# Reshaping a nanobody against a Gordonia PemK/MazF toxin

The surface our nanobody covered was a patchwork of strands, loops and a little helix, where tryptophans and aliphatic side chains lay among arginines and a glutamate. It belonged to a PemK/MazF family toxin from a type II toxin-antitoxin system of Gordonia. All structures and binding changes here were computed, with nothing measured at the bench.

The target: MFEWDLWPDRRTLRLCEPPRAVVVDMSVLDPTAGRPVGFAPSQVSLRVRAFGVRVEREMPARLVAWLQLCDGQWRALCELPIQSVNGVSRATVTLWVPPEAMRLPADSRTMP

The starting nanobody: EVQLVESGGGLVQAGGSLRLSCVASGISITQPGDAWYRQPPGNERDWVATITHARSSVADSVKGRFTVSRDNAKNTLYLQMNSLEPEDTATYYCWDINLFIWGQGTLVTVSS

Structure prediction before any mutation:
């Protein structure tokens, strides 16, 4: 839950209302993102390979806000759905993502 | 009215260079950043380059050939394209990350 009423300086917070569909280039955050299942060393069990979190190079997310850091840089506050490789476990995580990782969905719906 | 206007496209032979411009009107191009996308004929839009206050980055397919830059005094975003290849043929668009707006695009055709 975001309590933006507690953040009165709106020059350092830019809300996206409603949240916008975006794609995050995970390789900006983690250079190994999107490697095929089975890249792992021989010590990784088949259970871990199936139930572990699937990480793809490009992952869909919802842009909620932009926040300005104290050094003047900006971060996109994104809600990111995740799931296990076999799809039986699901959650949504919140990340703040550098602008360099932000992408639009390929079928863009942004024209006015 | 807020607009982004791309220009500088045209027909160029393979190995040639072009510099694209994107001029903003009605707003200042500022942080968090701006980007170039391209849409090859019959295909989806692909990310090309992003520039922020902290850094710039380009897609793997154009690394070493394309450079993105910005002139804040002119409210203008640039894309320098060198060593052009026929697969670079596309309509190129600029995009403002903060406002989620696009320009109308400028066509680049690279002949063999």
């Amino acid at each position: 839950m975001f309590e933006w009423d507690l953040w009165p300086d709106r020059r350092t917070l830019r809300l996206c209302e409603p949240p916008r569909a975006v794609v995050v280039d995970m390789s900006v955050l983690d250079p190994t993102a999107g490697r095929p299942v089975g890249f792992a060393p021989s010590q990784v069990s088949l259970r871990v390979r199936a139930f572990g979190v699937r990480v793809e190079r490009e992952m869909p997310a919802r842009l909620v806000a932009w926040l300005q850091l104290c050094d003047g840089q900006w971060r996109a506050l994104c809600e990111l759905p995740i799931q296990s490789v076999n799809g039986v476990s699901r959650a949504t995580v919140t990340l703040w993502v550098p602008p360099e990782a932000m992408r639009l969905p390929a079928d863009s719906r942004t024209m006015p | 009215e807020v607009q982004l206007v791309e220009s500088g496209g045209g027909l160029v032979q393979a190995g040639g260079s072009l510099r694209l411009s994107c001029v903003a009107s009605g707003i200042s191009i500022t942080q968090p950043g701006d980007a170039w996308y391209r849409q090859p004929p019959g295909n989806e839009r692909d990310w090309v380059a992003t520039i922020t206050h902290a850094r710039s980055s380009v897609a793997d397919s154009v690394k070493g050939r394309f450079t993105v830059s910005r002139d804040n005094a002119k409210n203008t975003l640039y894309l320098q394209m060198n060593s052009l290849e026929p697969e670079d043929t596309a309509t190129y668009y600029c995009w403002d990350i903060n406002l989620f707006i696009w320009g109308q695009g400028t066509l680049v055709t690279v002949s063999s």

Numbering ran sequentially along each chain, without an antibody scheme. Each design made swaps in the nanobody's parent sequence, the best one so far.

## Q to D at position 31, P to Y at 32, I to M at 97, F to D at 100

In CDR1, Q31 lay against target W74, and P32 against W66 and W74. In CDR3, I97 touched target W66, while F100 covered target R20, V22 and L63. Swapping all four was computed to be unfavorable. No reliable pose emerged to show why.

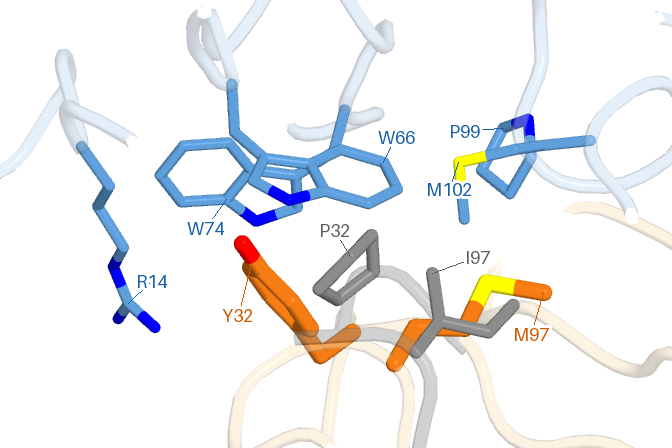
P to Y at position 32 and I to M at 97 near target W66 and W74, with old side chains gray, new ones orange and target residues blue. In every panel, a dashed line is a polar contact in that particular model; the text goes by what most predictions agree on, which may be fewer bonds.

## H to N at position 53, F to N at 100

H53 in CDR2 had no steady partner, whereas F100 rested on target R20, V22 and L63. With two asparagines, the modelled interaction got weaker. N53 grazed target G72, and N100 kept only R20. Lost hydrophobic packing may have outweighed contacts gained elsewhere.

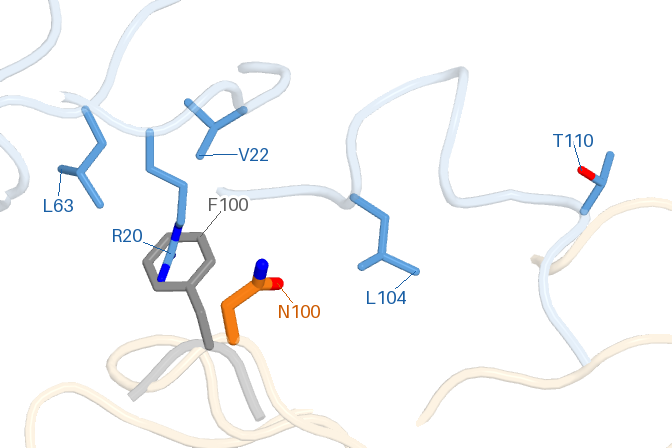
F to N at position 100, beside target R20, V22 and L63.

## P to F at position 32, A to L at 54, W to Y at 95, F to V at 100

Besides P32 on the target's tryptophans and F100 on its V22 patch, this design changed A54, which skimmed target Q73 and E100, and W95, which met target L104. It was computed to be strongly unfavorable. The nanobody's placement became uncertain, leaving the cause open.

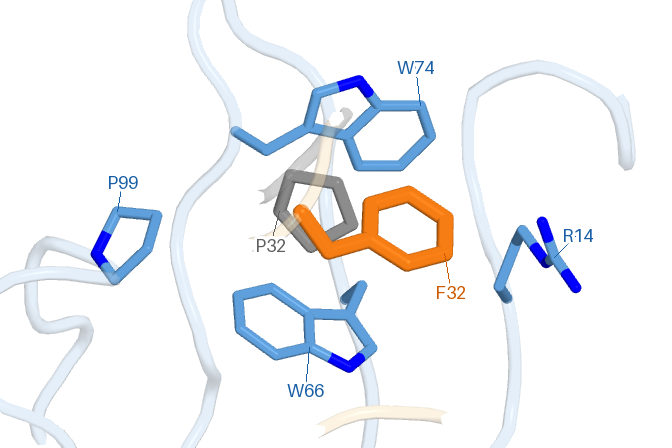
P to F at position 32, with target W66 and W74.

## I to M at position 97, N to V at 98

These CDR3 neighbors touched target W66 and R14, respectively. After the swaps, the modelled interaction got stronger, and this became the parent sequence. M97 reached target P99 and M102 as well as W66, while V98 added W66 to R14. The binder's W95 and F100 also gained target M102. Together, flexible methionine and nonpolar valine probably filled this hydrophobic surface better.

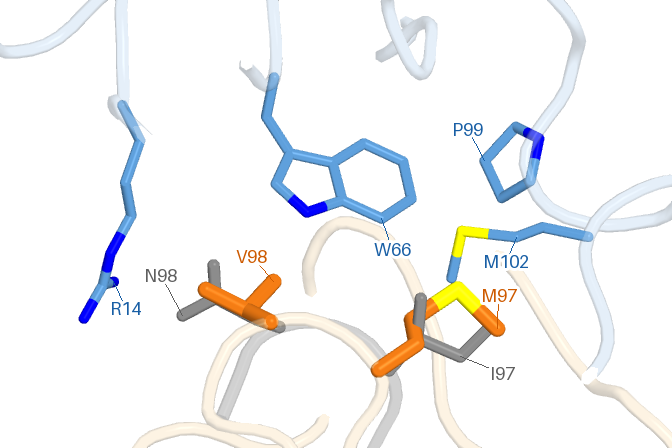
I to M at position 97 and N to V at 98, with target R14, W66, P99 and M102.

## R to L at position 55, W to Y at 95

R55 in CDR2 formed a salt bridge with target E100, and W95 sat on target M102 and L104. The modelled interaction got much weaker, with no dependable pose. Leucine's lack of charge, tyrosine's smaller ring, or both could have been responsible.

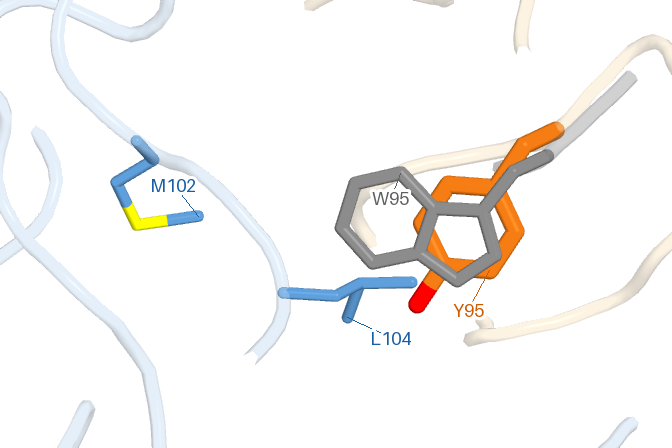
W to Y at position 95, beside target M102 and L104.

## P to F at position 32, T to S at 50, R to Q at 55, F to G at 100

In this parent, P32 touched target W66, W74 and P99. T50 brushed target E100, R55 paired with it, and F100 spanned target R20, V22, L63, M102 and L104. The combination was computed to be highly unfavorable. No pose was trustworthy, plausibly because a charge pair and a broad ring contact went together.

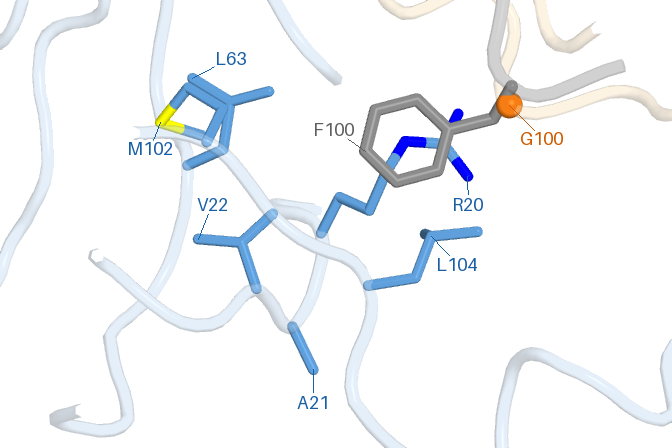
F to G at position 100, with target V22, L63 and L104.

## P to Q at position 32, R to F at 55, V to Y at 98, F to R at 100

P32 and V98 shared target W66, R55 bridged to target E100, and F100 occupied the hydrophobic patch beside target R20. Here the modelled interaction weakened sharply. Without a settled pose, repulsion between the new arginine and R20 was only one possible reason.

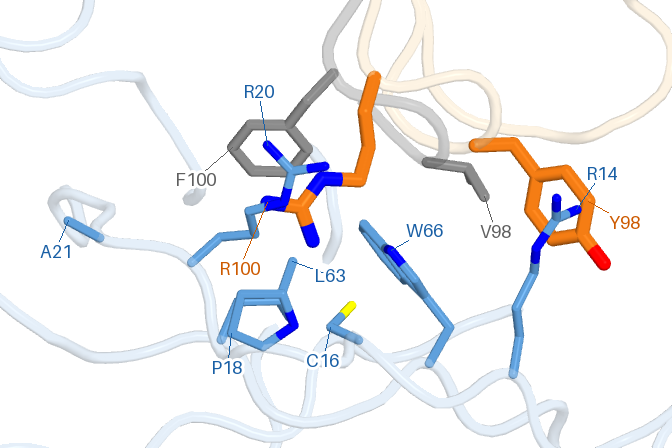
F to R at position 100 and V to Y at 98, laid onto the parent's pose near target R14, R20 and W66.

## M to S at position 97, F to L at 100

M97 lay across target W66, P99 and M102, sharing that methionine with the binder's F100. Shrinking both was computed to be very unfavorable. The complex could not be placed confidently, perhaps because CDR3 offered too little nonpolar surface.

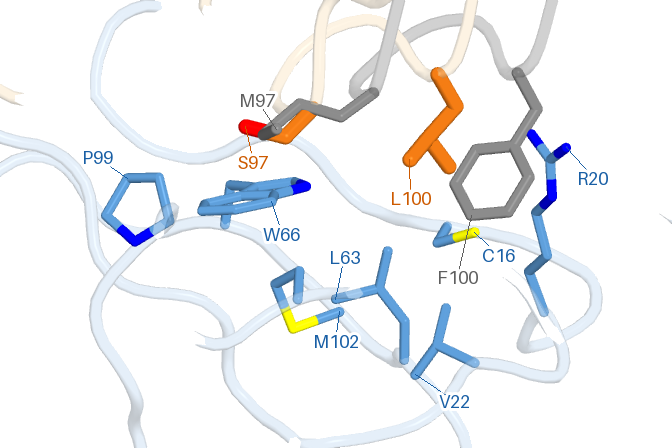
F to L at position 100 and M to S at 97, with target V22, W66 and M102.

## L to I at position 99, F to S at 100

The binder's L99 only skimmed target R14 and R20, while F100 covered its hydrophobic patch. The modelled interaction got weaker. S100 and the M97 backbone hydrogen-bonded to target R20, but W95 and M97 both lost target M102. The new bonds apparently did not repay the lost packing.

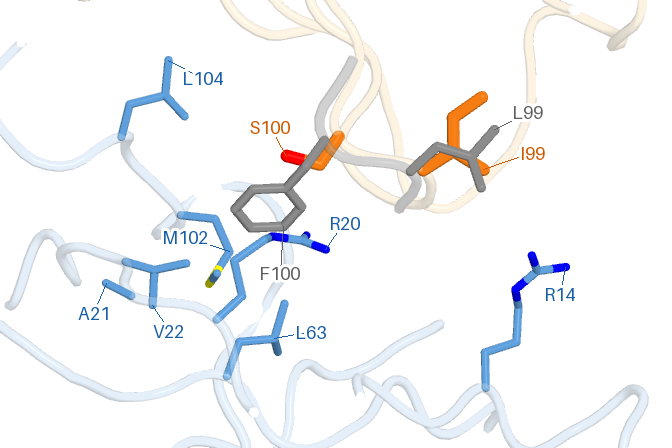
F to S at position 100 and L to I at 99, near target R14, R20 and M102.

## T to M at position 50, R to K at 55, W to F at 95, F to Y at 100

T50 and R55 faced target E100, while W95 and F100 shared target M102 and L104. This design was computed to be strongly unfavorable. M50 and K55 touched E100, but without a salt bridge. F95 lost M102, and Y100 hydrogen-bonded to the backbone of target A21 while leaving V22, L63 and M102. Even similar side chains seemed to fit differently.

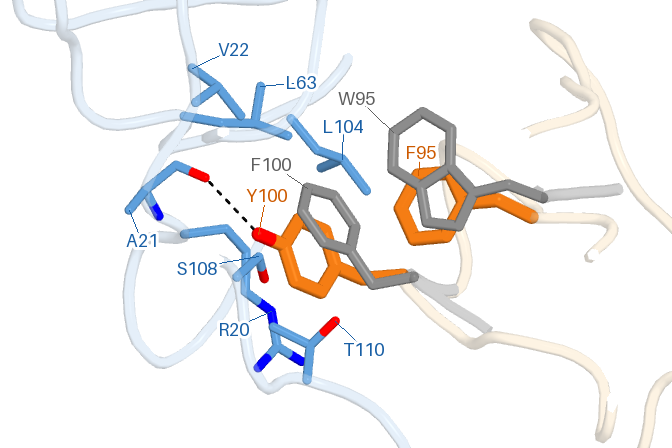
F to Y at position 100 and W to F at 95, with target R20, A21 and L104.

## W to L at position 95, M to I at 97, V to W at 98, F to S at 100

These CDR3 residues together covered the target from R14 and W66 across to M102 and L104. Replacing them made the modelled interaction far weaker. No credible pose remained, possibly because the loop's packing surface had changed so much.

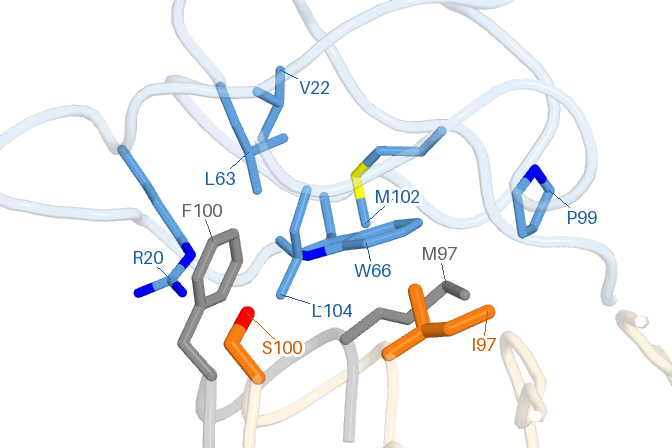
F to S at position 100 and M to I at 97, near target R20, W66 and M102.

## Q to D at position 31, P to Y at 32

Both CDR1 residues leaned on target W74, and P32 also met target W66 and P99. The pair of swaps was computed to be unfavorable. Y32 kept both tryptophans and hydrogen-bonded to target R14 but lost P99, while D31 hardly reached W74. Those losses may have outweighed the new bond.

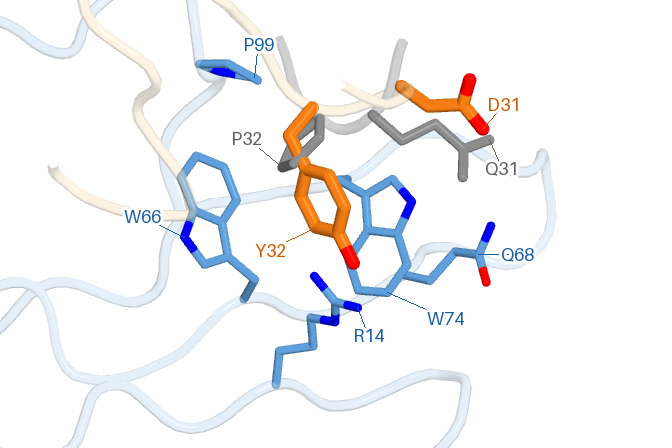
P to Y at position 32 and Q to D at 31, with target R14, W66 and W74.

## P to F at position 32, F to L at 100

P32 sat on the target's tryptophans and P99, and F100 on the patch around target V22. The modelled interaction became much weaker. F32 retained only target W74, L100 only target R20, and the binder's Q31 lost W74. Hydrophobicity without a matching shape was apparently insufficient.

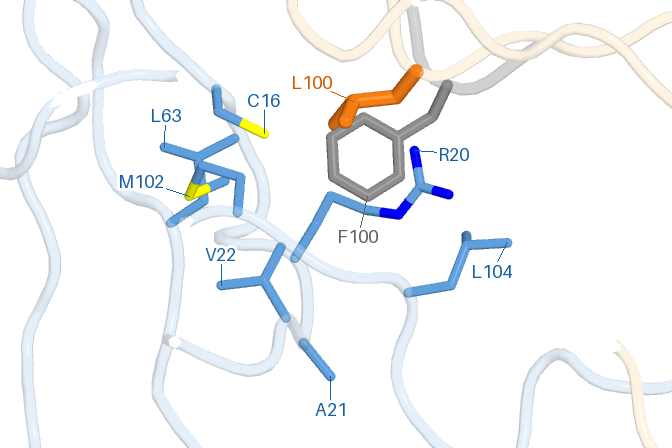
F to L at position 100, beside target R20, V22 and L63.

## P to D at position 32, G to P at 33, A to G at 54, F to N at 100

P32 touched target W66, W74 and P99, while its neighbor G33 had no steady partner. A54 grazed target E100, and F100 held its hydrophobic patch. This design was computed to be favorable and became the parent sequence.

The pose shifted. P33 took over the old proline's contacts, D32 formed a salt bridge with target R10, and N100 hydrogen-bonded to target R20. G54 made no steady contact. The binder's T50 gained target P99 and E100, and R55 bonded to target Q73, although T52 lost E100 and Q31 stopped packing against W74. Moving the proline may have preserved packing while allowing a new charge pair, but no swap was tested alone.

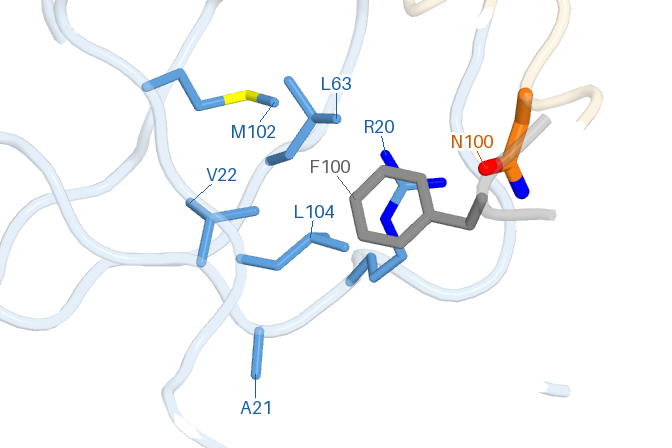
F to N at position 100, with target R20, V22 and M102.

## D to P at position 32, P to K at 33, R to S at 55, L to I at 99

D32 and R55 bridged to target R10 and E100, P33 lay on the target's tryptophans, and L99 brushed target R10 and R14. The modelled interaction got far weaker, with no convincing pose. Removing both bridges while putting lysine at a packing position probably contributed.

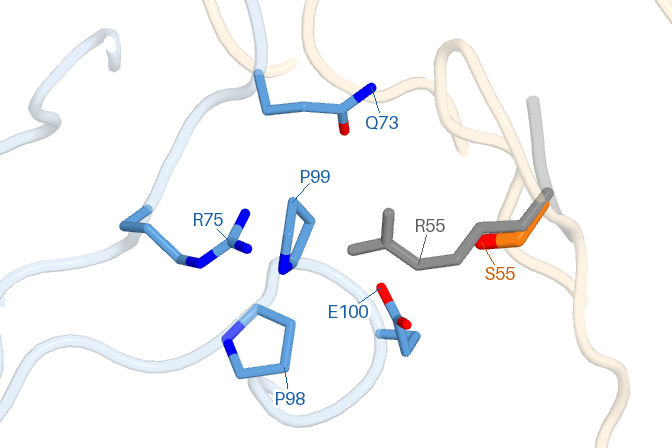
R to S at position 55, laid onto the parent's pose near target Q73, R75 and E100.

## S to A at position 28, D to E at 32, V to E at 98, L to I at 99

S28 in CDR1 had no steady contact, and L99 only faint ones. D32 paired with target R10, while V98 touched target R14, W66 and W74. These swaps were computed to be strongly unfavorable. Both glutamates bridged to R14, but E32 lost R10 and E98 lost W74, while A28 and I99 touched little. Crowding two acids around one arginine may have been a poor trade.

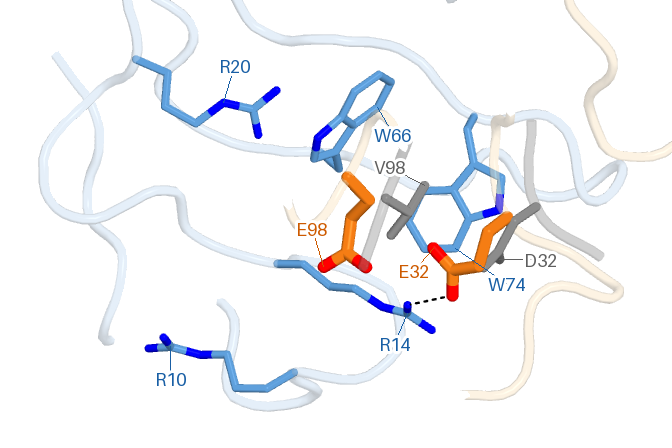
V to E at position 98 and D to E at 32, with target R10, R14 and W74.

## The sequence carried forward

The best design came from the fourteenth round, and its modelled interaction was far stronger than the start's. It carried I to M at position 97 and N to V at 98, followed by P to D at 32, G to P at 33, A to G at 54 and F to N at 100. Its predicted interface was moderately confident.

The final nanobody: EVQLVESGGGLVQAGGSLRLSCVASGISITQDPDAWYRQPPGNERDWVATITHGRSSVADSVKGRFTVSRDNAKNTLYLQMNSLEPEDTATYYCWDMVLNIWGQGTLVTVSS

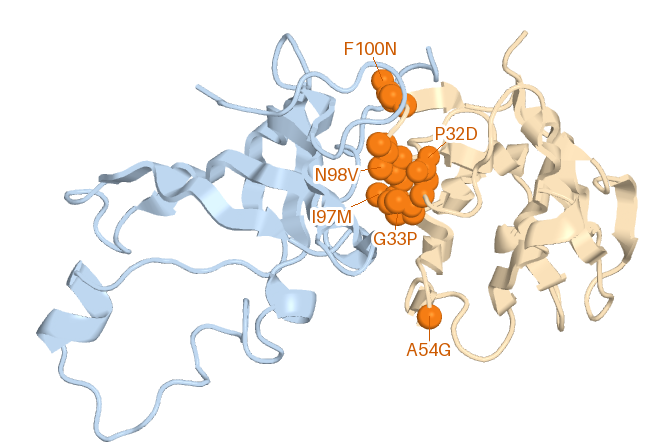
The whole final complex, with the target pale blue, the binder pale orange and side chains that differ from the start as orange spheres.

So what did this target want? The predictions favored close nonpolar packing around its W66, W74 and P99, supplied by the binder's P33, M97 and V98. They favored keeping W95 on target M102 and L104, with framework Y37 and W102 also against L104. Around that core, they favored complementary charges: binder D32, R55 and D60 facing target R10, E100 and R57, respectively.

The predictions argued against aromatic rings at binder position 32 and against replacing R55 or W95, though those swaps always came with others. Position 100 depended on context. Every design that removed its phenylalanine fared worse except one, in which asparagine bonded to target R20 alongside a rearranged CDR1 and a shifted pose.